# Side-chain chemistry at a nanobody interface with quinol monooxygenase

The site considered here on quinol monooxygenase posed a mixed chemical problem. A helical stretch displayed aromatic rings among acidic side chains, then led through a glycine-rich loop into a strand bearing tryptophan, leucines and arginine. A binder had to cover nonpolar surface while accommodating the charges and backbone polar groups beside it. Structures and outcomes alike were computed, and none was checked by experiment.

Target sequence: MYTVAVSFIVPADRRDEFVAAALEDGRRSTADEPGTRAFDLITDAEDPNRFYLYEAYDDEAAFDAHCEGEHFAKFFEAVGGWAEGPTWLLRGTRVADPATV

Starting nanobody (VHH) sequence: QLQLVESGGGLVQAGGSMRLSCAASGTDRIFFMGWHRQAPGKQRELVARIFKGGTAYDDSVKGRFTISRDNTKNTVYLQMNSLKVEDTAVYYCAAQPSRVSDTREFWDYWGQGTQVTVSS

The predicted pose of the binder on its target:
Amino acid sequence: MYTVAVSFIVPADRRDEFVAAALEDGRRSTADEPGTRAFDLITDAEDPNRFYLYEAYDDEAAFDAHCEGEHFAKFFEAVGGWAEGPTWLLRGTRVADPATV
Amino acid sequence: QLQLVESGGGLVQAGGSMRLSCAASGTDRIFFMGWHRQAPGKQRELVARIFKGGTAYDDSVKGRFTISRDNTKNTVYLQMNSLKVEDTAVYYCAAQPSRVSDTREFWDYWGQGTQVTVSS
């Protein structure tokens, strides 16, 4: 499974707007895109304006399809004018799936 | 490795138009390109970003500015219409490569900037 982690820094007065847009992207992407497996939105433990997305895809081609897909495009149009990110923290292949070991 | 070179800045009357260009050269594949601006005494602010799947704009420039990319030349453009005096700034080109960030910032590469001056 191809795994991606990114961070965002968001203006304090736009946090709720960011959360709504990110959750909608995750929900629609996992529902509509065959190779998009997981999409977790995470708040930083110390900085309330920092968020992470932890994402899982069947392979790198599935990640590329998500990046070129309509749900990511809609998310980016909504927040990309003011959110700082996505900043890539991790891109790699999962060594083992906990559910299969 | 990337180098970014901006061009097209200068002096323009309010209500006029101007087109900025940024040529990228080097070995890194590029995921995002974009423009920031910095007015005297102000913080650098996002203007627009582009990637293969779409664009995003700061609210202050929506409907007036258009970002575009020539995939064959690895060049990004900023078409600026209906220019206002408050658009006066140094405009910086920036790029994010298709890899984990070395700086943990969104933009890993910056141009030197080009001055845009809008006179009334």

Residues were numbered sequentially along each chain, without an antibody numbering scheme. In the starting model, binder F31 and F32 in CDR1 lay against target C67 and F76, respectively. In CDR2, binder R49 hydrogen-bonded to the backbone of target G80, A83 and G85, and binder K52 formed a salt bridge with target E68. CDR3 met target G85, P86 and W88. A script chose the mutations, and each variant was compared with its parent, the best design up to that point.

## T55->W and A56->F

The CDR2 mutations T55->W and A56->F were predicted to be damaging. In the parent, binder T55 grazed target E77, and binder A56 rested against target G80. The variant could not be placed reliably, so its contacts were unknown. A phenyl ring may have been too large for a position so near the target backbone, although the tryptophan could also have contributed.

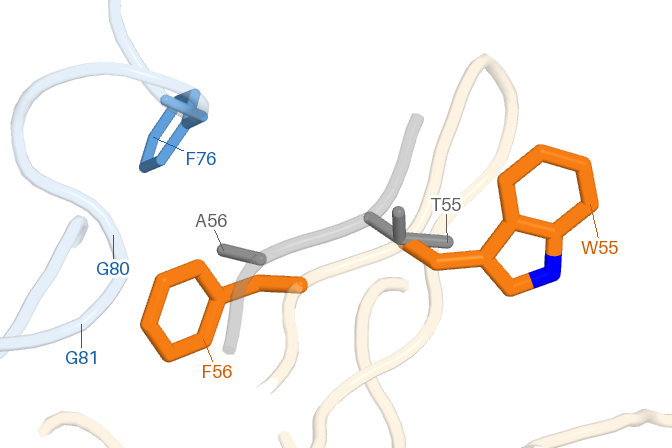
Binder A56->F and T55->W near target F76, G80 and G81, with old side chains in gray, new ones in orange and target residues in blue. Here and below, any dashes link polar atoms that lie close in one sampled model; a bond that most other predictions lack is treated as absent in the text.

## F51->Y and G54->I

With F51->Y and G54->I, both in CDR2, the modelled interaction got stronger. Binder G54 had made no persistent contact, whereas I54 lay across target F72, A73 and F76. Binder residue 51 left target F72 and F76 for C67. Elsewhere, binder Q96 and P97 engaged target W88, and the salt bridge from framework D59 to target R14 disappeared. Isoleucine plausibly supplied a nonpolar cover for the aromatic helix face, but its effect was not separated from the tyrosine's. Both mutations were carried forward.

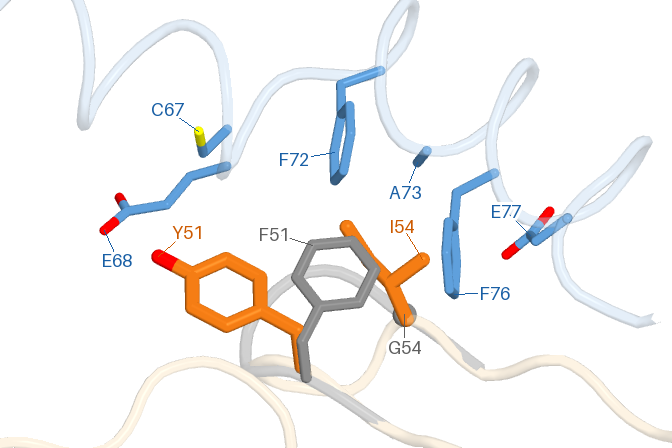
Binder G54->I and F51->Y beside target C67, F72, A73 and F76.

## F31->T and S98->Y

Combining F31->T in CDR1 with S98->Y in CDR3 was predicted to be tolerated, without clear benefit, and the parent was retained. Binder F31 had contacted target C67 and W88, but the smaller threonine only brushed W88. At binder position 98, a backbone hydrogen bond to target R91 gave way to packing against that residue and a hydrogen bond to target E60. A loss in one loop may have offset a gain in the other.

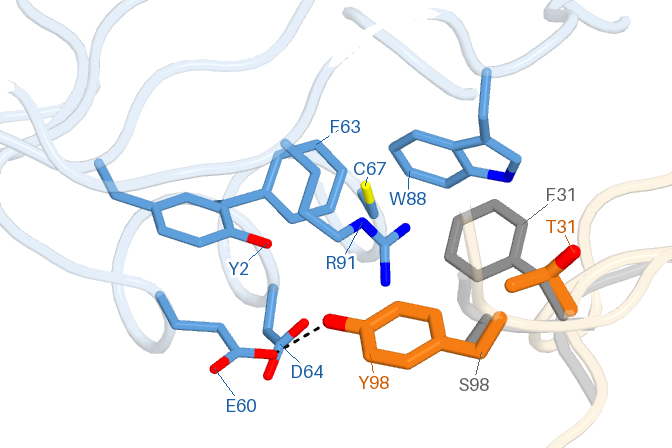
Binder S98->Y and F31->T with target E60, C67, W88 and R91.

## S98->Y and F106->L

Pairing S98->Y with F106->L, also in CDR3, was predicted to be advantageous. Binder Y98 kept the backbone hydrogen bond to target R91 and added packing against target W88 and R91, whose flat side-chain groups generally suit an aromatic neighbour. Binder residue 106 shifted from target G85 and P86 to E84 and G85. Binder F32 also reached target F72, and binder D59 regained its salt bridge. The tyrosine's added contact offered a plausible, unproven explanation. This variant became the parent.

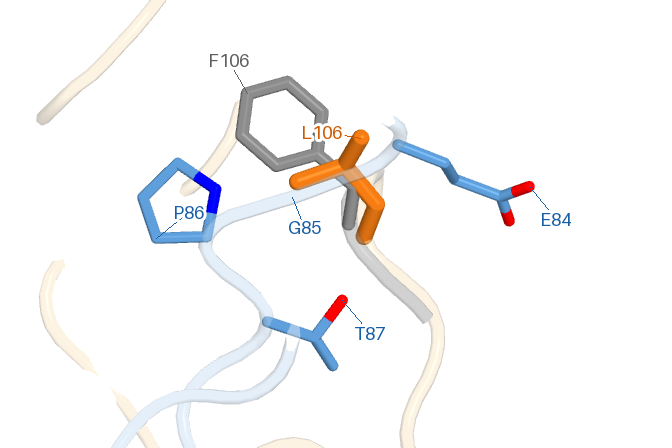
Binder F106->L alongside target E84, G85, P86 and T87.

## A56->S and S101->F

The modelled interaction became much weaker with A56->S and S101->F. Binder A56 had contacted target F76 and G80, and serine kept only G80. In CDR3, binder S101 had lightly touched target W88, whereas phenylalanine found no stable partner. A hydroxyl in a nonpolar niche, a ring left unaccommodated, or both might have been responsible.

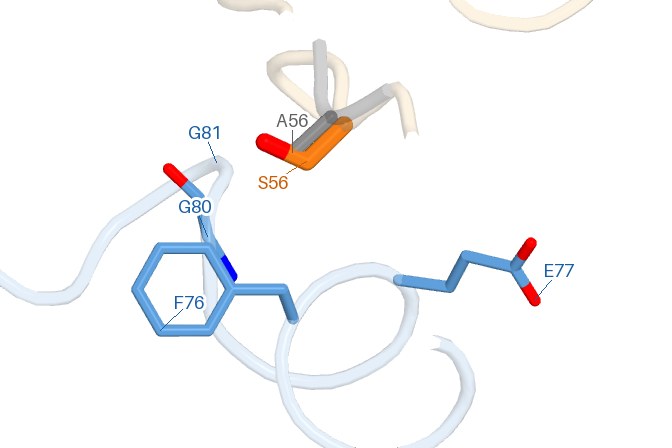
Binder A56->S near target F76, E77, G80 and G81.

## F32->Y and V100->A

F32->Y and V100->A were predicted to be severely damaging. Binder F32 had nestled among target F72, F76 and P86. Tyrosine instead hydrogen-bonded to the backbone of target G85 and P86, leaving both aromatic rings. In CDR3, shortening binder V100 preserved contact with target W88 but gave up L89 and L90. Each mutation removed hydrophobic contact, and the new hydrogen bonds apparently did not compensate.

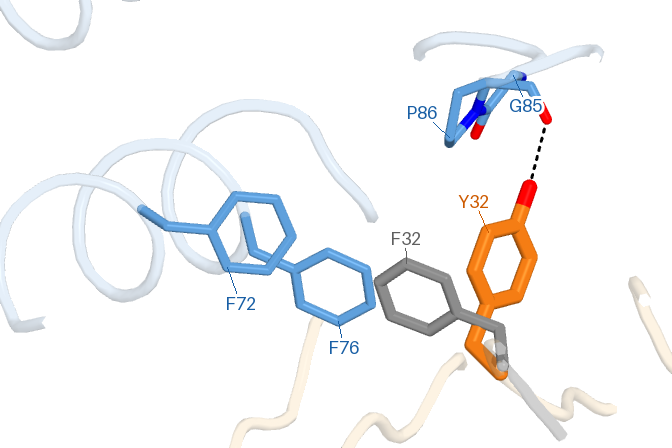
Binder F32->Y among target F72, F76, G85 and P86.

## F31->K and Q96->P

Introducing F31->K and Q96->P made the modelled interaction far weaker. In the parent, binder F31 lay against target C67 and W88, while Q96 in CDR3 contacted the same tryptophan and hydrogen-bonded to the backbone of target P86. No dependable arrangement emerged for the variant. Lysine put a charge at a nonpolar contact, and proline removed a side-chain amide and constrained the loop, so either could have been disruptive.

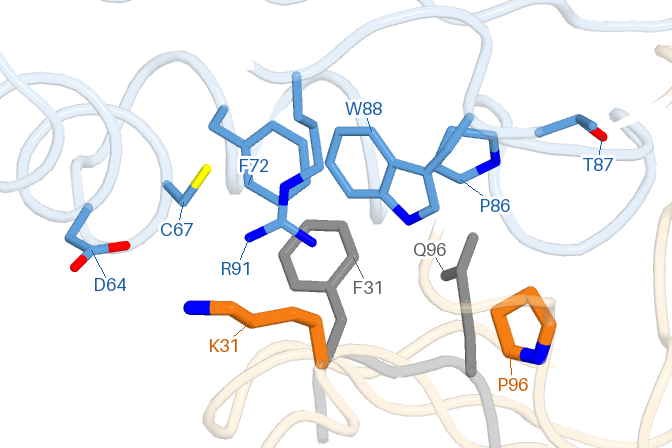
Binder F31->K and Q96->P with target C67, F72, P86 and W88.

## I54->V and R104->K

The conservative mutations I54->V and R104->K left the modelled interaction essentially unchanged and were not adopted. Binder V54 still covered target F72 and A73, although it fell short of F76. In CDR3, binder R104 had skimmed target T87, W88 and L89, and lysine skimmed only T87. A smaller branched side chain thus appeared adequate at binder position 54.

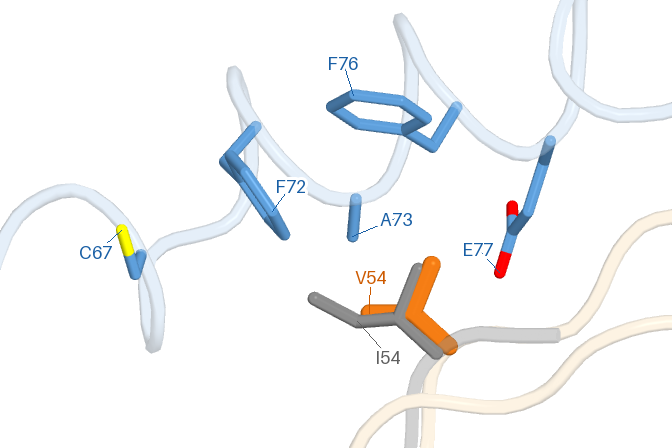
Binder I54->V facing target F72, A73 and F76.

## R49->Y and R104->H

R49->Y together with R104->H was predicted to be highly damaging, and the variant's position on the target was uncertain. Binder R49 had lain against target F76 and G80 while hydrogen-bonding to the backbone of target G80, A83 and G85. Tyrosine could not offer arginine's spread of donors to such a loop. Because binder R104 made only marginal contact, loss of R49 seemed the likelier cause, though it was not isolated.

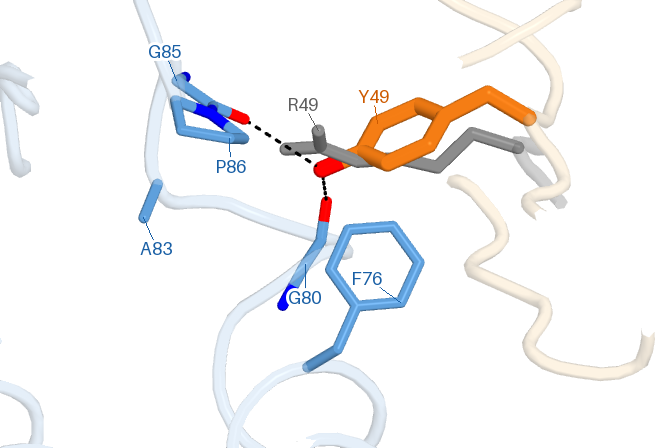
Binder R49->Y beside target F76, G80, A83 and G85.

## T55->W and R104->V

A much weaker modelled interaction followed T55->W and R104->V. Binder residue 55 remained at the fringe of target F76 and E77, and binder V104 kept only a glancing contact with target T87. These small differences did not explain so large a decline.

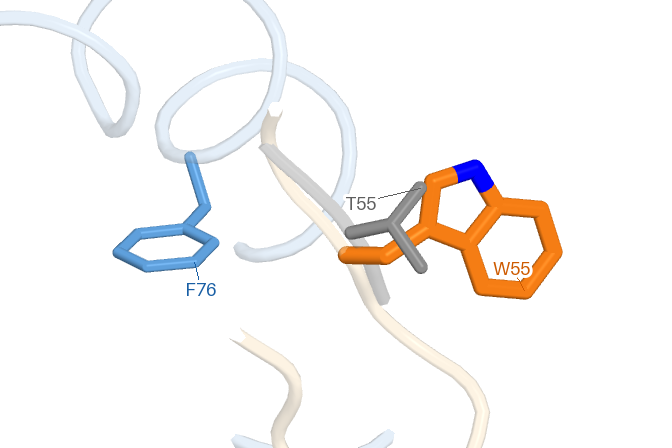
Binder T55->W near target F76.

## I54->F and Q96->T

The variant carrying I54->F and Q96->T had a weaker modelled interaction than its parent. Binder F54 retained target F72, A73 and F76 and added E68, and further contacts appeared elsewhere. Binder T96, however, lost glutamine's hydrogen bond to target P86 and its packing against target W88. Threonine's shorter reach may have outweighed the additions, or the larger ring may have fitted the helix less comfortably.

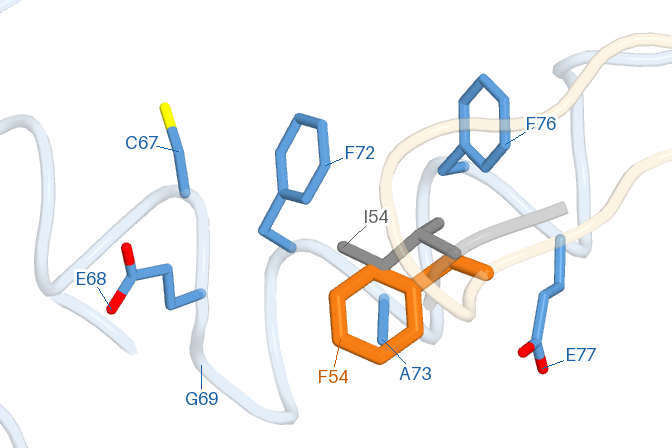
Binder I54->F with target E68, F72, A73 and F76.

## T55->Q and Q96->Y

T55->Q and Q96->Y were predicted to be strongly damaging. Binder residue 55 stayed peripheral. Binder Y96 spread over target P86, T87 and W88, hydrogen-bonding to the backbone of W88 instead of P86. Although some other contacts formed, binder R29 lost its salt bridge to target D64, and binder F32 and K52 lost packing against target F72 and E68, respectively. Accommodating the tyrosine at the strand may have disturbed the fit along the helices.

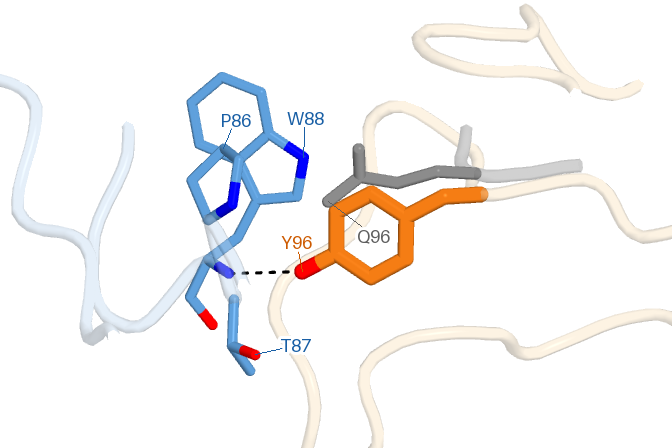
Binder Q96->Y alongside target P86, T87 and W88.

## Y57->N and S101->L

With Y57->N in CDR2 and S101->L in CDR3, the modelled interaction got far weaker. Binder residue 57 only grazed target G81 before and after. Binder L101 lost serine's faint contact with target W88, and binder F32 parted from target F72. The contacts accounted poorly for the size of the effect, leaving altered loop shape as one possibility.

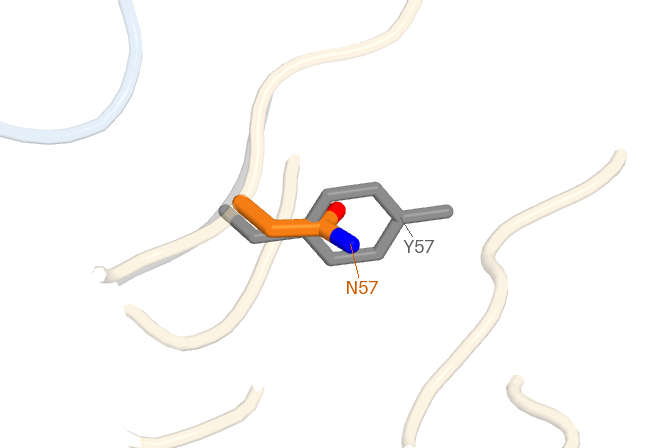
Binder Y57->N, with no target residue near enough to be drawn.

## R99->D and E105->H

The CDR3 mutations R99->D and E105->H were predicted to be tolerated, and the parent was kept. Binder residue 99 stayed loosely beside target W88 while losing a slight contact with target R91, and binder residue 105 remained at the edge of target T87. Binder F32 and Y98 lost packing against target F72 and W88, respectively. The peripheral location of both mutations may explain why altering their charges had little net effect.

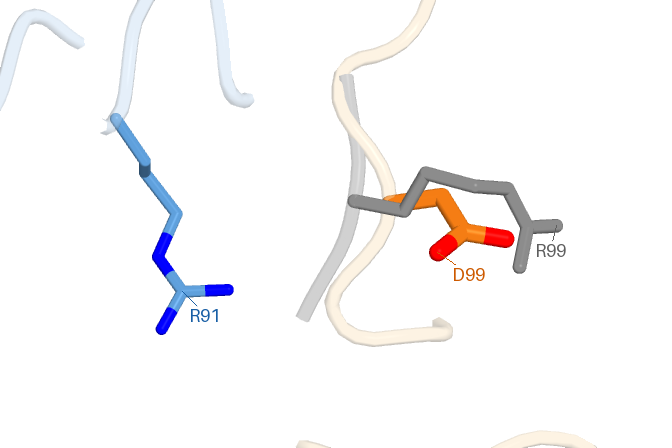
Binder R99->D near target R91.

## F31->V and R99->D

When R99->D was paired with F31->V, the combination was predicted to be damaging. Binder V31 kept target W88 but no longer reached C67, while binder D99 remained marginal. Binder R29 lost its salt bridges to target E60 and D64, and binder F32 lost target F72. The earlier tolerance of D99 pointed toward the valine. Ring loss was not always costly overall, however, since T31 had been tolerated when introduced with Y98.

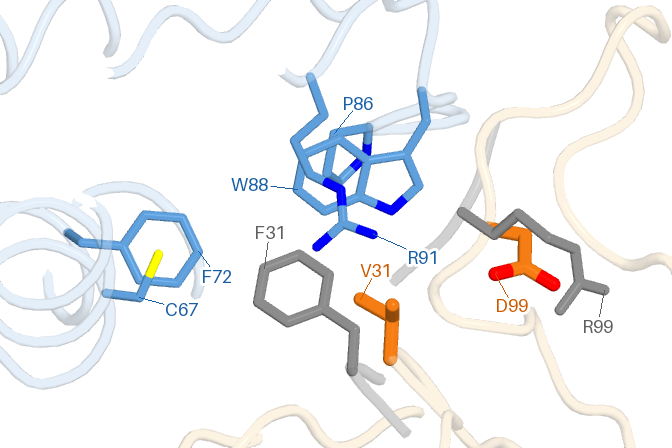
Binder F31->V and R99->D with target C67, F72, W88 and R91.

## S101->W and R104->V

S101->W and R104->V weakened the modelled interaction. Despite its size, binder W101 made no more than serine's passing contact with target W88, and binder V104 had no consistent partner. Binder F31 gained target P86, while binder F32 lost target F72. The extra hydrophobic surface apparently found little to cover, but the contacts identified no clear cause.

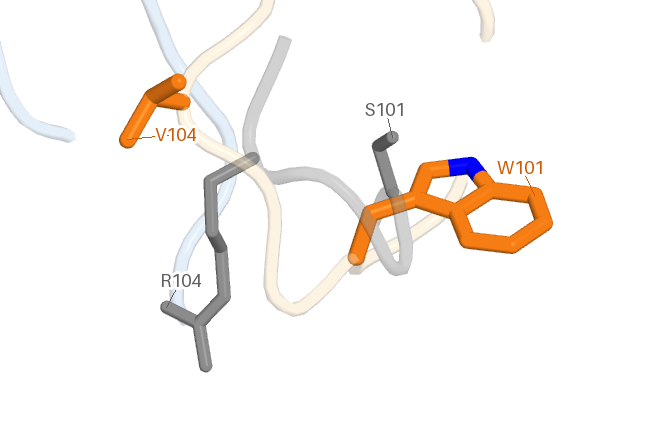
Binder R104->V and S101->W, with the old binder laid onto the new pose and no target residue close enough to be drawn.

## R49->S and V100->L

The pair R49->S and V100->L was predicted to be very damaging, and no trustworthy binding geometry was obtained. Serine was probably too short to replace the hydrogen bonds from binder R49 to target G80, A83 and G85, consistent with the earlier tyrosine variant, which also lacked the guanidinium group. Leucine might additionally have upset the fit that binder V100 had against target W88, L89 and L90.

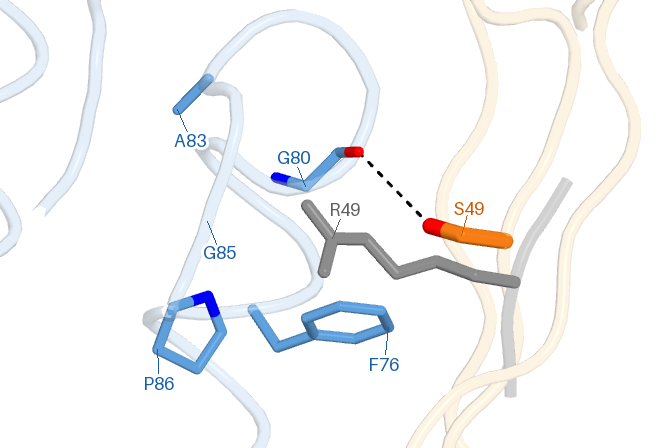
Binder R49->S beside target F76, G80, A83 and G85.

## G53->A and L106->Q

The modelled interaction grew stronger with G53->A and L106->Q. Binder residue 53, in CDR2, made no lasting contact in either form. Binder L106 had lain against target E84 and G85, whereas Q106 met G85 and P86 and made a backbone hydrogen bond to target T87. Binder S101 gained a backbone-to-backbone hydrogen bond with target W88, although binder V100 lost contact with that residue. Closer pairing of CDR3 with the strand was a plausible explanation, but alanine might also have stiffened CDR2. Both mutations were kept.

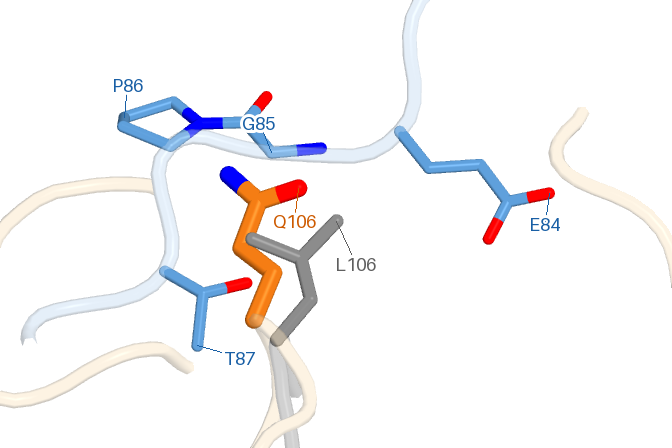
Binder L106->Q alongside target E84, G85, P86 and T87.

## Combined mutations: F51->Y, G53->A, G54->I, S98->Y and F106->Q

This last variant was the best overall, with a modelled interaction far stronger than that of the start and a confidently predicted interface.

Final sequence: QLQLVESGGGLVQAGGSMRLSCAASGTDRIFFMGWHRQAPGKQRELVARIYKAITAYDDSVKGRFTISRDNTKNTVYLQMNSLKVEDTAVYYCAAQPYRVSDTREQWDYWGQGTQVTVSS

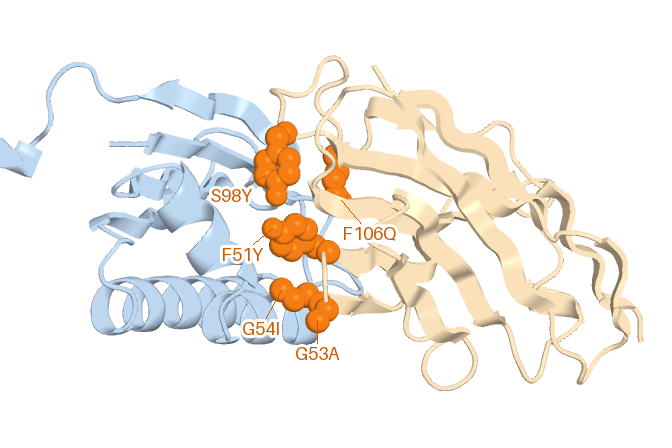
The whole final complex, with the target in pale blue, the binder in pale orange and side chains that differ from the start as orange spheres.

At the target's glycine-rich loop, the predictions favored arginine at binder position 49, donating hydrogen bonds to the backbone, with a small alanine at position 56. Over target F72, A73 and F76, they favored nonpolar cover from binder F32 and a branched isoleucine or valine at position 54. Aromatic binder residues 31 and 51 covered target C67, while binder R29 and K52 paired with the helical acids.

Along the target strand, the preferred arrangement combined packing from binder Q96, Y98 and V100 with backbone hydrogen bonding involving binder P97, Y98, S101 and Q106.

Because mutations came in pairs, individual preferences remained inferences. Within that limit, the predictions favored keeping binder R49 and Q96, preserving the nonpolar contacts of F32 and V100, and avoiding larger side chains at positions 55, 56 and 101. Added bulk or a new hydrogen bond was no guarantee of improvement, and the best modelled designs engaged helix, loop and strand together.